A phenylalanine on a helix lay at the heart of the site, with a methionine, an alanine and several arginines along the same helix and loops at either end. The target was an Xcc1710-like domain-containing protein from Woeseia, possibly a single domain of it, and the binder was a 119-residue nanobody. All structures were predicted, and every outcome was computed from their interfaces rather than measured.

Target sequence: MKFTRDNHTHLSIRRIERGALTIGEETFTESIALTSDTLLRDWPELAVDQLDLNALQRLLDEKPEVIVLGTGWQHQFAPRELMFDLARRGIGLETMDTPAACRTFNILVGEGRRPAALLLID

Starting nanobody, numbered sequentially along the chain rather than by an antibody scheme: EVQLLESGGGLVQPGGSLRLSCAASGRTFGIIRMAWFRQAPGKERELVSEIFENGSTNYADSVKGRFTISRDNSKNTLYLQMNSLKPEDTAVYYCNALDEDRLRYSLYWGQGTLVTVSS

Co-folded model of the target and the binder:
Amino acid sequence: MKFTRDNHTHLSIRRIERGALTIGEETFTESIALTSDTLLRDWPELAVDQLDLNALQRLLDEKPEVIVLGTGWQHQFAPRELMFDLARRGIGLETMDTPAACRTFNILVGEGRRPAALLLID
Amino acid sequence: EVQLLESGGGLVQPGGSLRLSCAASGRTFGIIRMAWFRQAPGKERELVSEIFENGSTNYADSVKGRFTISRDNSKNTLYLQMNSLKPEDTAVYYCNALDEDRLRYSLYWGQGTLVTVSS
């Protein structure tokens, strides 16, 4: 039997406003990435249609089961090559607008999954 | 909702052969790519081979010439023929499917089948 100390200390997105996200007690107005226990700051400006594995390396280092990509307040499509590249690593990719990505991330973490989210704020 | 079920694993001596099967059920007409992954003890899961809807295939360098991936669309079944098996091929082998529905992509996994190569 495995005992865990705390199943309520995971990160979640608490507020979603146009141009701003509140994660935990901190508000972000620039793009941000996270897992259930790690906040990944300082993301360069990213063009969704030019994303590749190199741009996502910091997320890949967290070994997620799925990447949830929030493409901003308008939905955009990620490159097909990125999706296949992630599939070759056994990682799913879910793309959606950023508000939907926030809600999806919270759901996946609550289900005990291991998502990583990259949330673009435009 | 794709369900994947692997079979065909077992214990085999070095130099031997095994054929793995993966039966797909559910919404299978959206599957655009299937693959075999493996995870050896203490190692990360790695891609072994993949096959696309158009029949093209890729193989990890460590298995080229020894393993053959194939698919029987009439039975919705993926196969991996493994020949000239080596102890380093010992792993749990996982079936994997990439499904596409109107530009939405989903990745499905089987539960795995154990292959042990040992004298």

In the starting model, the binder's Ile32, Phe52 and Leu98, one from each CDR, gathered around that phenylalanine, target Phe84. Framework residues Phe37 and Trp109 and CDR3 residue Leu107 covered the end of the target helix and the turn at Gly90. Binder Glu44 and Glu50 formed salt bridges with target Lys63 and Arg88, respectively. This design was the first template, meaning the best design so far, from which each candidate was built.

With Arg33Tyr and Arg104Phe, the binder's predicted association with the target seemed to hold. In CDR1, Arg33 had rested against target Ala87 and hydrogen-bonded to its backbone. The tyrosine gave up that bond but touched both Ala87 and Phe84. In CDR3, position 104 only grazed the target with either side chain. Binder Glu53 and Glu100 gained salt bridges to target Arg80, while the Glu44 bridge and a hydrogen bond from binder Tyr105 to Arg80 disappeared. Gains and losses may have cancelled, and the template stayed as it was.

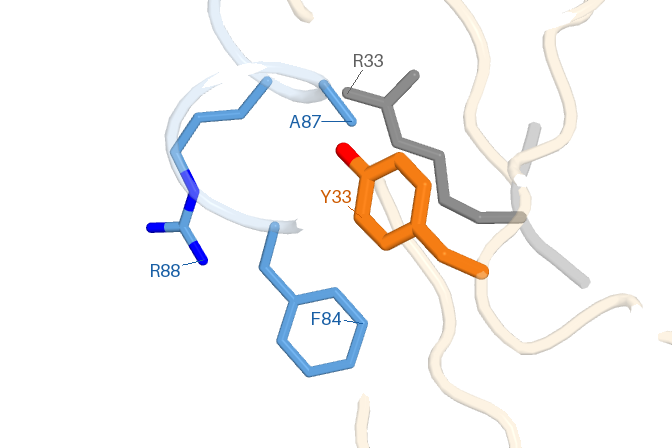
Arg33Tyr beside target Phe84, Ala87 and Arg88, with the old side chain in gray, the new one in orange and target residues in blue. Dashes in these pictures mark polar contacts in a single prediction; only those that persist from model to model count as bonds in the text.

The candidate carrying Arg33Tyr and Leu103Gly was predicted to be affinity-enhancing. This time Tyr33 lay against target Phe84, Ala87 and Arg88, trading the arginine's hydrogen bond for broader coverage of the helix. A flat ring suits such a surface, since it can meet another ring, a methyl group and an arginine's hydrocarbon stem. In CDR3, Gly103 kept little of the leucine's contact with target Phe77, and Tyr105 leaned on target Arg80 instead of hydrogen-bonding to it. Glycine may have let the loop settle differently, although neither change was tested alone. Both were carried into the new template.

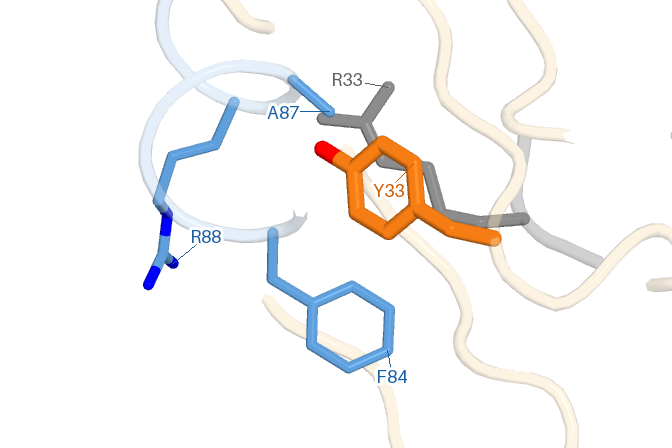
Arg33Tyr with target Phe84, Ala87 and Arg88.

A candidate with Tyr33Phe and Asn58Trp was built from this template and was modelled as a far weaker binder. Tyr33 had spanned the target helix, while Asn58 in CDR2 had only brushed target Arg88. The candidate could not be placed reliably, so there were no new contacts to interpret. The missing hydroxyl, the bulky tryptophan or both could have been responsible, and neither change was kept.

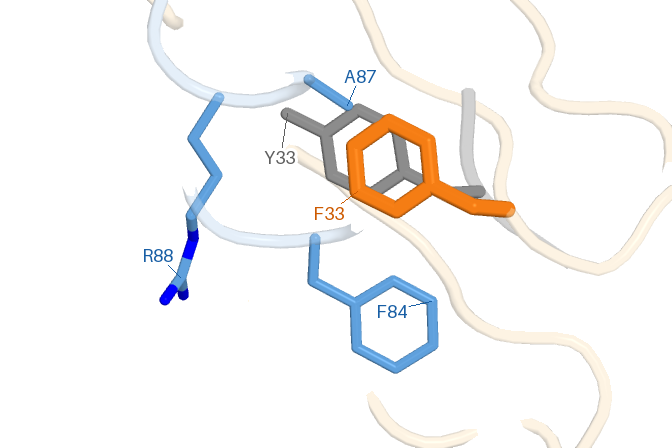
Tyr33Phe with target Phe84, Ala87 and Arg88.

With Tyr33Leu and Asp99Thr, the computed association deteriorated sharply. No dependable binding arrangement emerged. Leucine is hydrophobic but shorter than tyrosine and not flat, so it may have covered target Phe84, Ala87 and Arg88 poorly. Binder Asp99 had made no lasting target contact, though it could have helped shape CDR3. The template was retained.

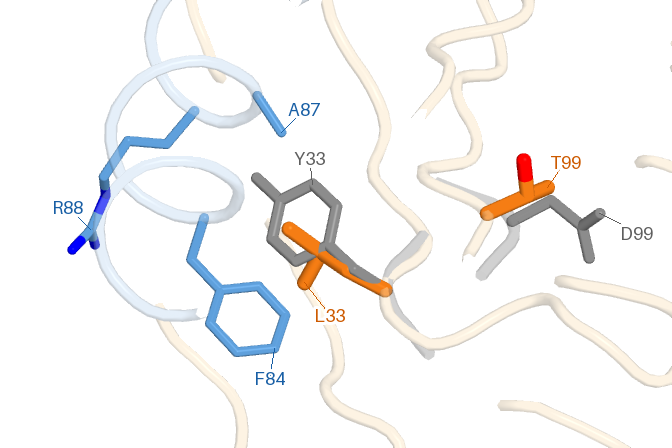
Tyr33Leu and Asp99Thr laid onto the template's pose, near target Phe84, Ala87 and Arg88.

Phe29Ser with Tyr33Arg was classed as affinity-lowering in the prediction. Position 29 in CDR1 had no consistent contact with the target before or after. The restored Arg33 recovered its hydrogen bond to the backbone of target Ala87 but lacked the tyrosine's contacts with Phe84 and Arg88, and binder Leu98 shifted from target Met83 toward Ala87. This suggested that ring packing was worth more here than the hydrogen bond, although Ser29 might have affected the loop indirectly. The candidate was set aside.

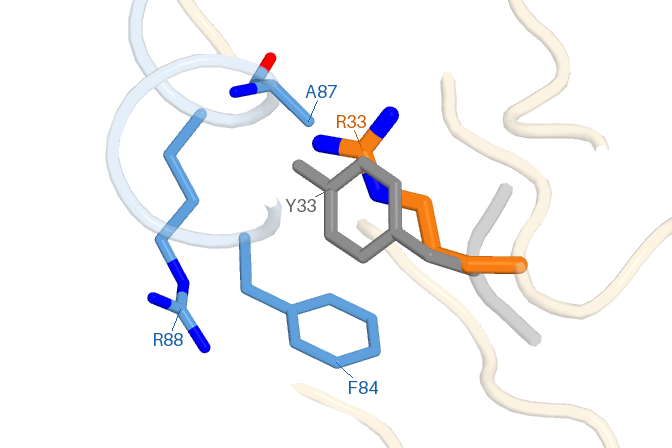
Tyr33Arg with target Phe84, Ala87 and Arg88.

Arg104Phe and Tyr105Phe were introduced into the template, giving a binder predicted to be neither stronger nor weaker. In the template, Arg104 lay against target His75 and Phe77, and Tyr105 against target Arg80 and Met83. Each phenylalanine kept the same partners. This stretch of CDR3 therefore seemed to rely more on packing than on the arginine's charge or the tyrosine's hydroxyl. The changes were not adopted.

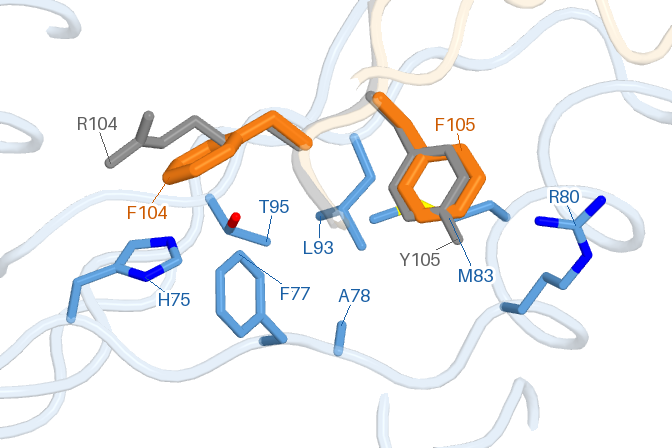
Arg104Phe and Tyr105Phe among target residues including His75, Phe77, Arg80 and Met83.

With Leu98Arg and Tyr105Met, the modelled association fell away steeply. Leu98 had sat against target Met83 and Phe84, whereas Arg98 found no stable partner. The nanobody took up a different pose, in which Met105 touched target Leu11 and Leu39 and formed a backbone-to-backbone hydrogen bond with Leu39. Burying a charge against a hydrophobic patch is costly, which may explain the move, but the ring at 105 was lost at the same time. The template stood.

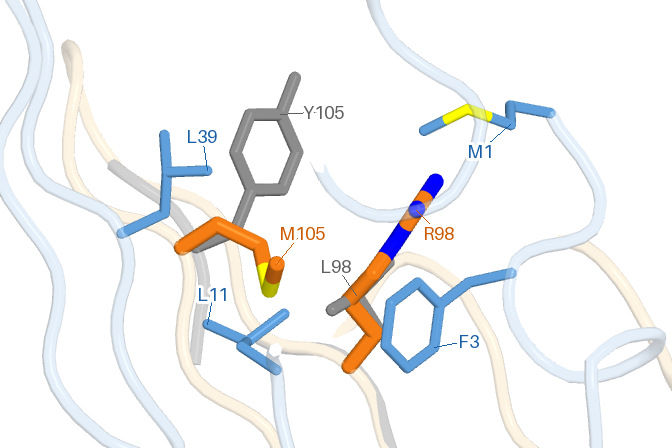
Leu98Arg and Tyr105Met, with the old binder laid onto the new pose and target Met1, Phe3, Leu11 and Leu39 drawn.

The candidate with Tyr33Val and Gly103Gln was computed to be strongly affinity-lowering. It yielded no trustworthy complex. Valine probably lacked the reach to span target Phe84 to Arg88, while glutamine put a side chain back near target Phe77 and removed glycine's backbone freedom. The two effects could not be separated, and both changes were dropped.

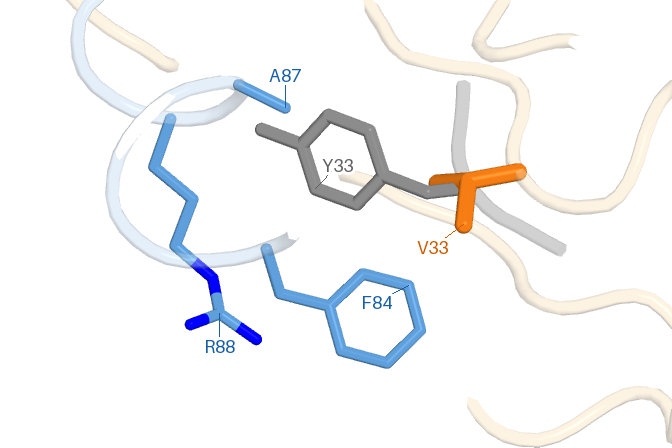
Tyr33Val with target Phe84, Ala87 and Arg88.

Built from the same template, the candidate with Asn58Val and Leu107Tyr was expected to be much the weaker binder. Its position on the target was unresolved. Leu107 had fitted against target Ala87, Ile91 and Gly92, where the binder came close to the target backbone and a tyrosine may have been too large. The loss of binder Asn58, at the margin of target Arg88, could also have mattered. Neither change went forward.

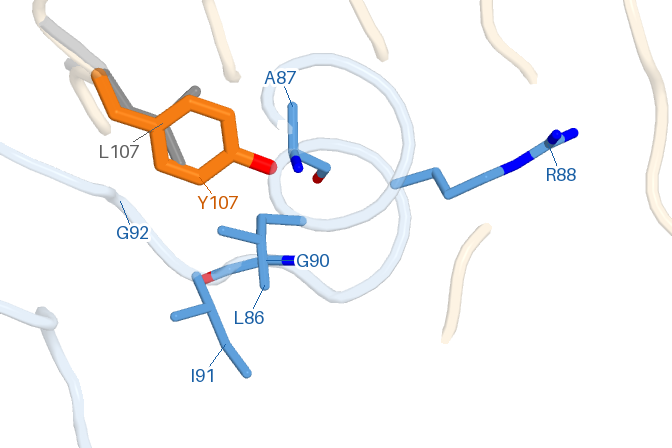
Leu107Tyr laid onto the template's pose, near target residues including Ala87, Gly90, Ile91 and Gly92.

With Leu98Trp and Ser106Asp, predicted association worsened greatly. The model offered no credible placement. Tryptophan might have overfilled the space that Leu98 occupied beside target Met83 and Phe84. Binder Ser106 had skimmed target Glu94, so an aspartate there might also have brought like charges together. The template was unchanged.

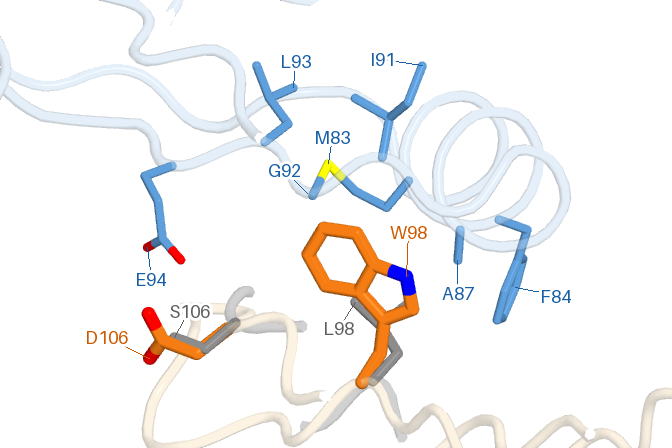
Leu98Trp and Ser106Asp laid onto the template's pose, near target residues including Met83, Phe84 and Glu94.

Tyr33Gln with Ser106Asp was labelled severely affinity-lowering by the computation. Again the complex was too uncertain to read. Glutamine offered a flexible polar group where a ring had covered target Phe84, Ala87 and Arg88. Asp106 had now appeared twice in poor candidates, consistent with repulsion from target Glu94, but each time alongside a change that could have done the damage itself. The pair was discarded.

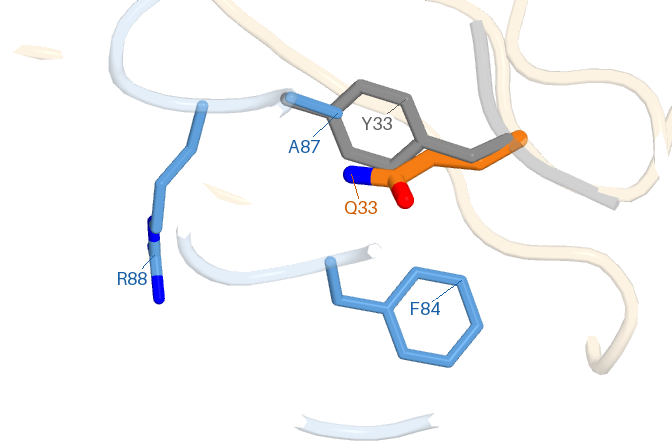
Tyr33Gln laid onto the template's pose, near target Phe84, Ala87 and Arg88.

Tyr33Arg and Arg104Asn were made on the template, and the candidate was the weaker binder in the prediction. Arg33 once more bonded to the backbone of target Ala87 at the expense of the tyrosine's wider packing. The short Asn104 made only glancing contact with target His75, Phe77 and Thr95. Binder Phe37, Leu98 and Tyr105 also lost their respective contacts with target Arg89, Met83 and Arg80. The interface appeared to have loosened broadly, and the template was kept.

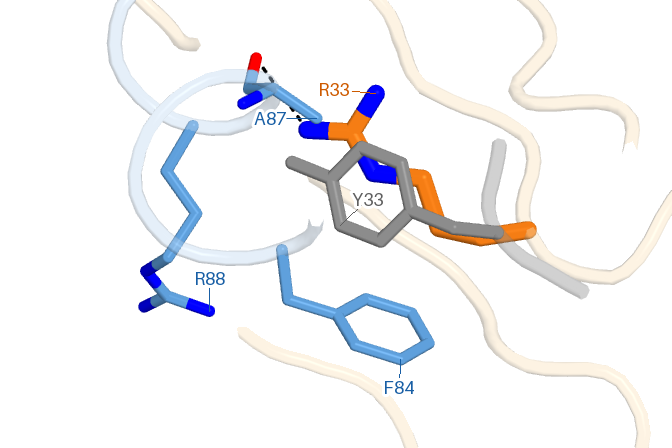
Tyr33Arg beside target Phe84, Ala87 and Arg88.

With Arg104Gly and Leu107Thr, the computed association deteriorated markedly. Gly104 made a hydrogen bond to target His75 through its backbone, but had no side chain to lay against His75 and Phe77. Thr107 stayed on target Gly92 and hydrogen-bonded to the backbone of Leu93, while giving up the leucine's contacts with Ala87 and Ile91. Binder Glu100 also gained a salt bridge to target Arg80. The new polar bonds apparently did not repay the lost packing, perhaps because such groups are already well satisfied in water. The candidate was not retained.

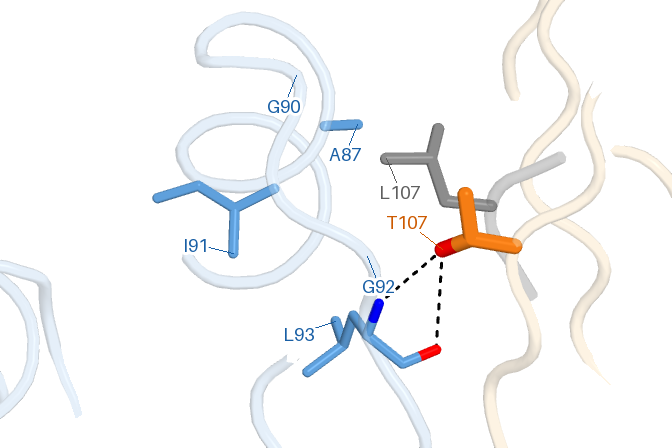
Leu107Thr with target Ala87, Gly90, Ile91, Gly92 and Leu93.

Tyr33Asn with Leu107Glu was annotated as greatly lowering the predicted affinity. No convincing pose was found. Asparagine was probably too short and polar to replace the ring across the target helix, and glutamate would have set a charge against target Ala87, Ile91 and Gly92. Either could have sufficed, and neither was carried forward.

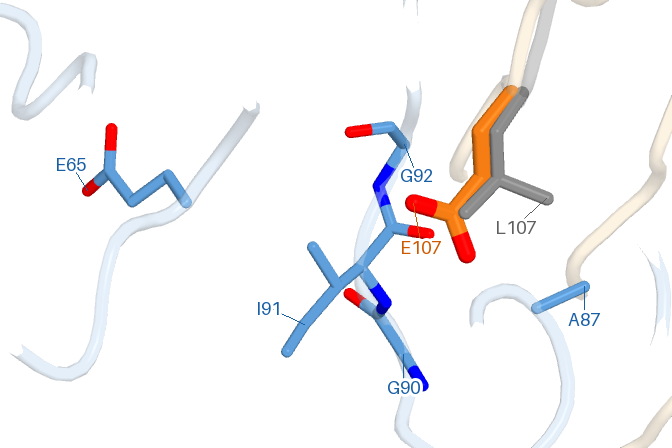
Leu107Glu laid onto the template's pose, near target Glu65, Ala87, Gly90, Ile91 and Gly92.

The candidate with Ile32Val and Arg104Phe was built from the template and was modelled as the stronger binder. Val32 in CDR1, one carbon smaller than isoleucine, still touched target Phe84. Phe104 took over the arginine's contacts with target His75 and Phe77, and binder Tyr105 regained its hydrogen bond to target Arg80. An aromatic ring plausibly suited that aromatic loop. However, Arg104Phe had brought no gain in two earlier pairings, so the benefit may have come from Val32 or from the combination, and the largely unchanged contacts did not settle which. This candidate became the template.

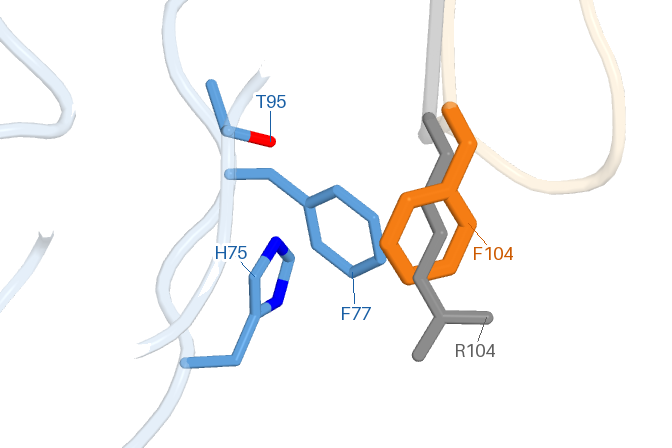
Arg104Phe with target His75, Phe77 and Thr95.

With Phe52Trp and Tyr105Gln, the predicted association seemed to deteriorate. In CDR2, Trp52 kept the contact with target Phe84 and also reached Arg88. Gln105, however, left the tyrosine's place on target Arg80 and Met83 and only brushed Glu94 and Arg113. Binder Ser106 gained hydrogen bonds to target Leu93 and Glu94, but binder Phe104 came away from target His75 and Phe77, and binder Tyr33 from target Phe84. The lost ring packing probably outweighed the additions, and the template remained.

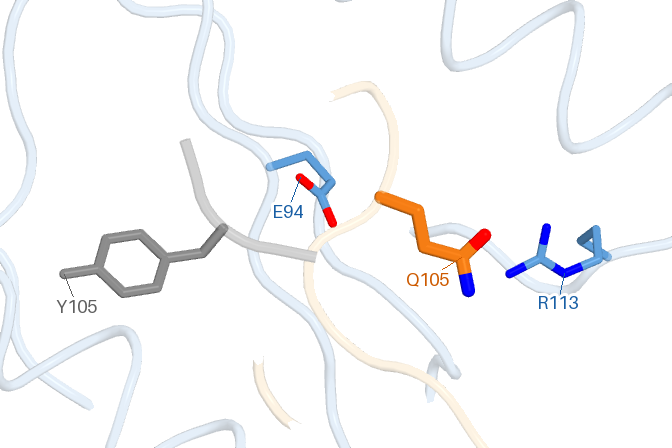
Tyr105Gln, with the old binder laid onto the new pose, near target Glu94 and Arg113.

Phe104Ser with Tyr105Leu was computed to be heavily affinity-lowering. Ser104 held on to target Phe77 but lost His75. Leu105 lay against target Arg80, Met83 and Phe84 without the tyrosine's hydrogen bond, and binder Leu107 slipped off target Gly90 and Ile91. Removing both rings may have unsettled CDR3, which a new salt bridge from binder Glu100 to target Arg80 did not offset. The changes were left out.

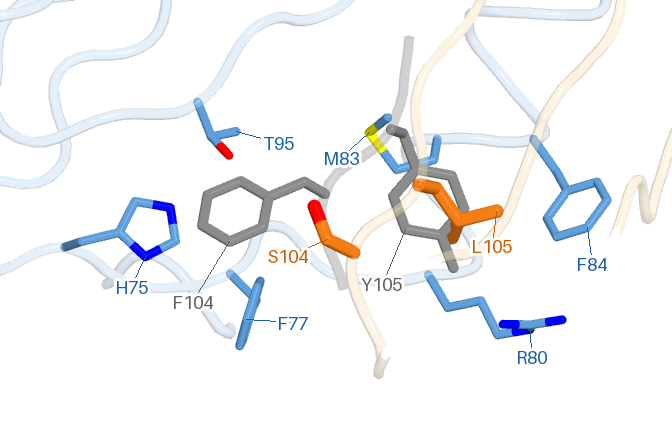
Phe104Ser and Tyr105Leu among target His75, Phe77, Arg80, Met83, Phe84 and Thr95.

The best design overall carried Ile32Val, Arg33Tyr, Leu103Gly and Arg104Phe. It was predicted to bind far better than the starting nanobody, and its interface was modelled with confidence.

Final sequence: EVQLLESGGGLVQPGGSLRLSCAASGRTFGIVYMAWFRQAPGKERELVSEIFENGSTNYADSVKGRFTISRDNSKNTLYLQMNSLKPEDTAVYYCNALDEDRGFYSLYWGQGTLVTVSS

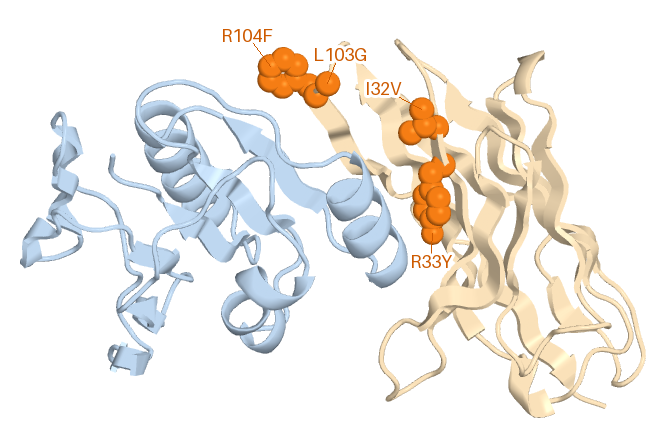
The whole final complex, with the target in pale blue, the binder in pale orange and the side chains that differ from the start as orange spheres.

The predictions favored a binder that covered the target helix from Arg80 to Arg89, and its flanking loops, with rings and medium-sized hydrophobic side chains. Tyrosine was preferred at binder position 33, across target Phe84, Ala87 and Arg88, with binder Val32 and Phe52 beside it. Leucine suited position 98, against target Met83 and Phe84, and position 107, over the target's turn at Gly90. The best CDR3 had glycine at 103, phenylalanine at 104 facing target His75 and Phe77, and a ring at 105 on target Arg80 and Met83. Binder Phe37, Trp109, Glu44 and Glu50 supplied further packing and salt bridges, though they were never varied.

Because changes always came in pairs, the warnings were inferences. The predictions disfavored replacing Tyr33, putting charged or much bulkier residues at 98 or 107, shrinking 104, removing the ring at 105 and placing an acid at 106 near target Glu94. Above all, they weighed against giving up close packing in exchange for extra hydrogen bonds or salt bridges.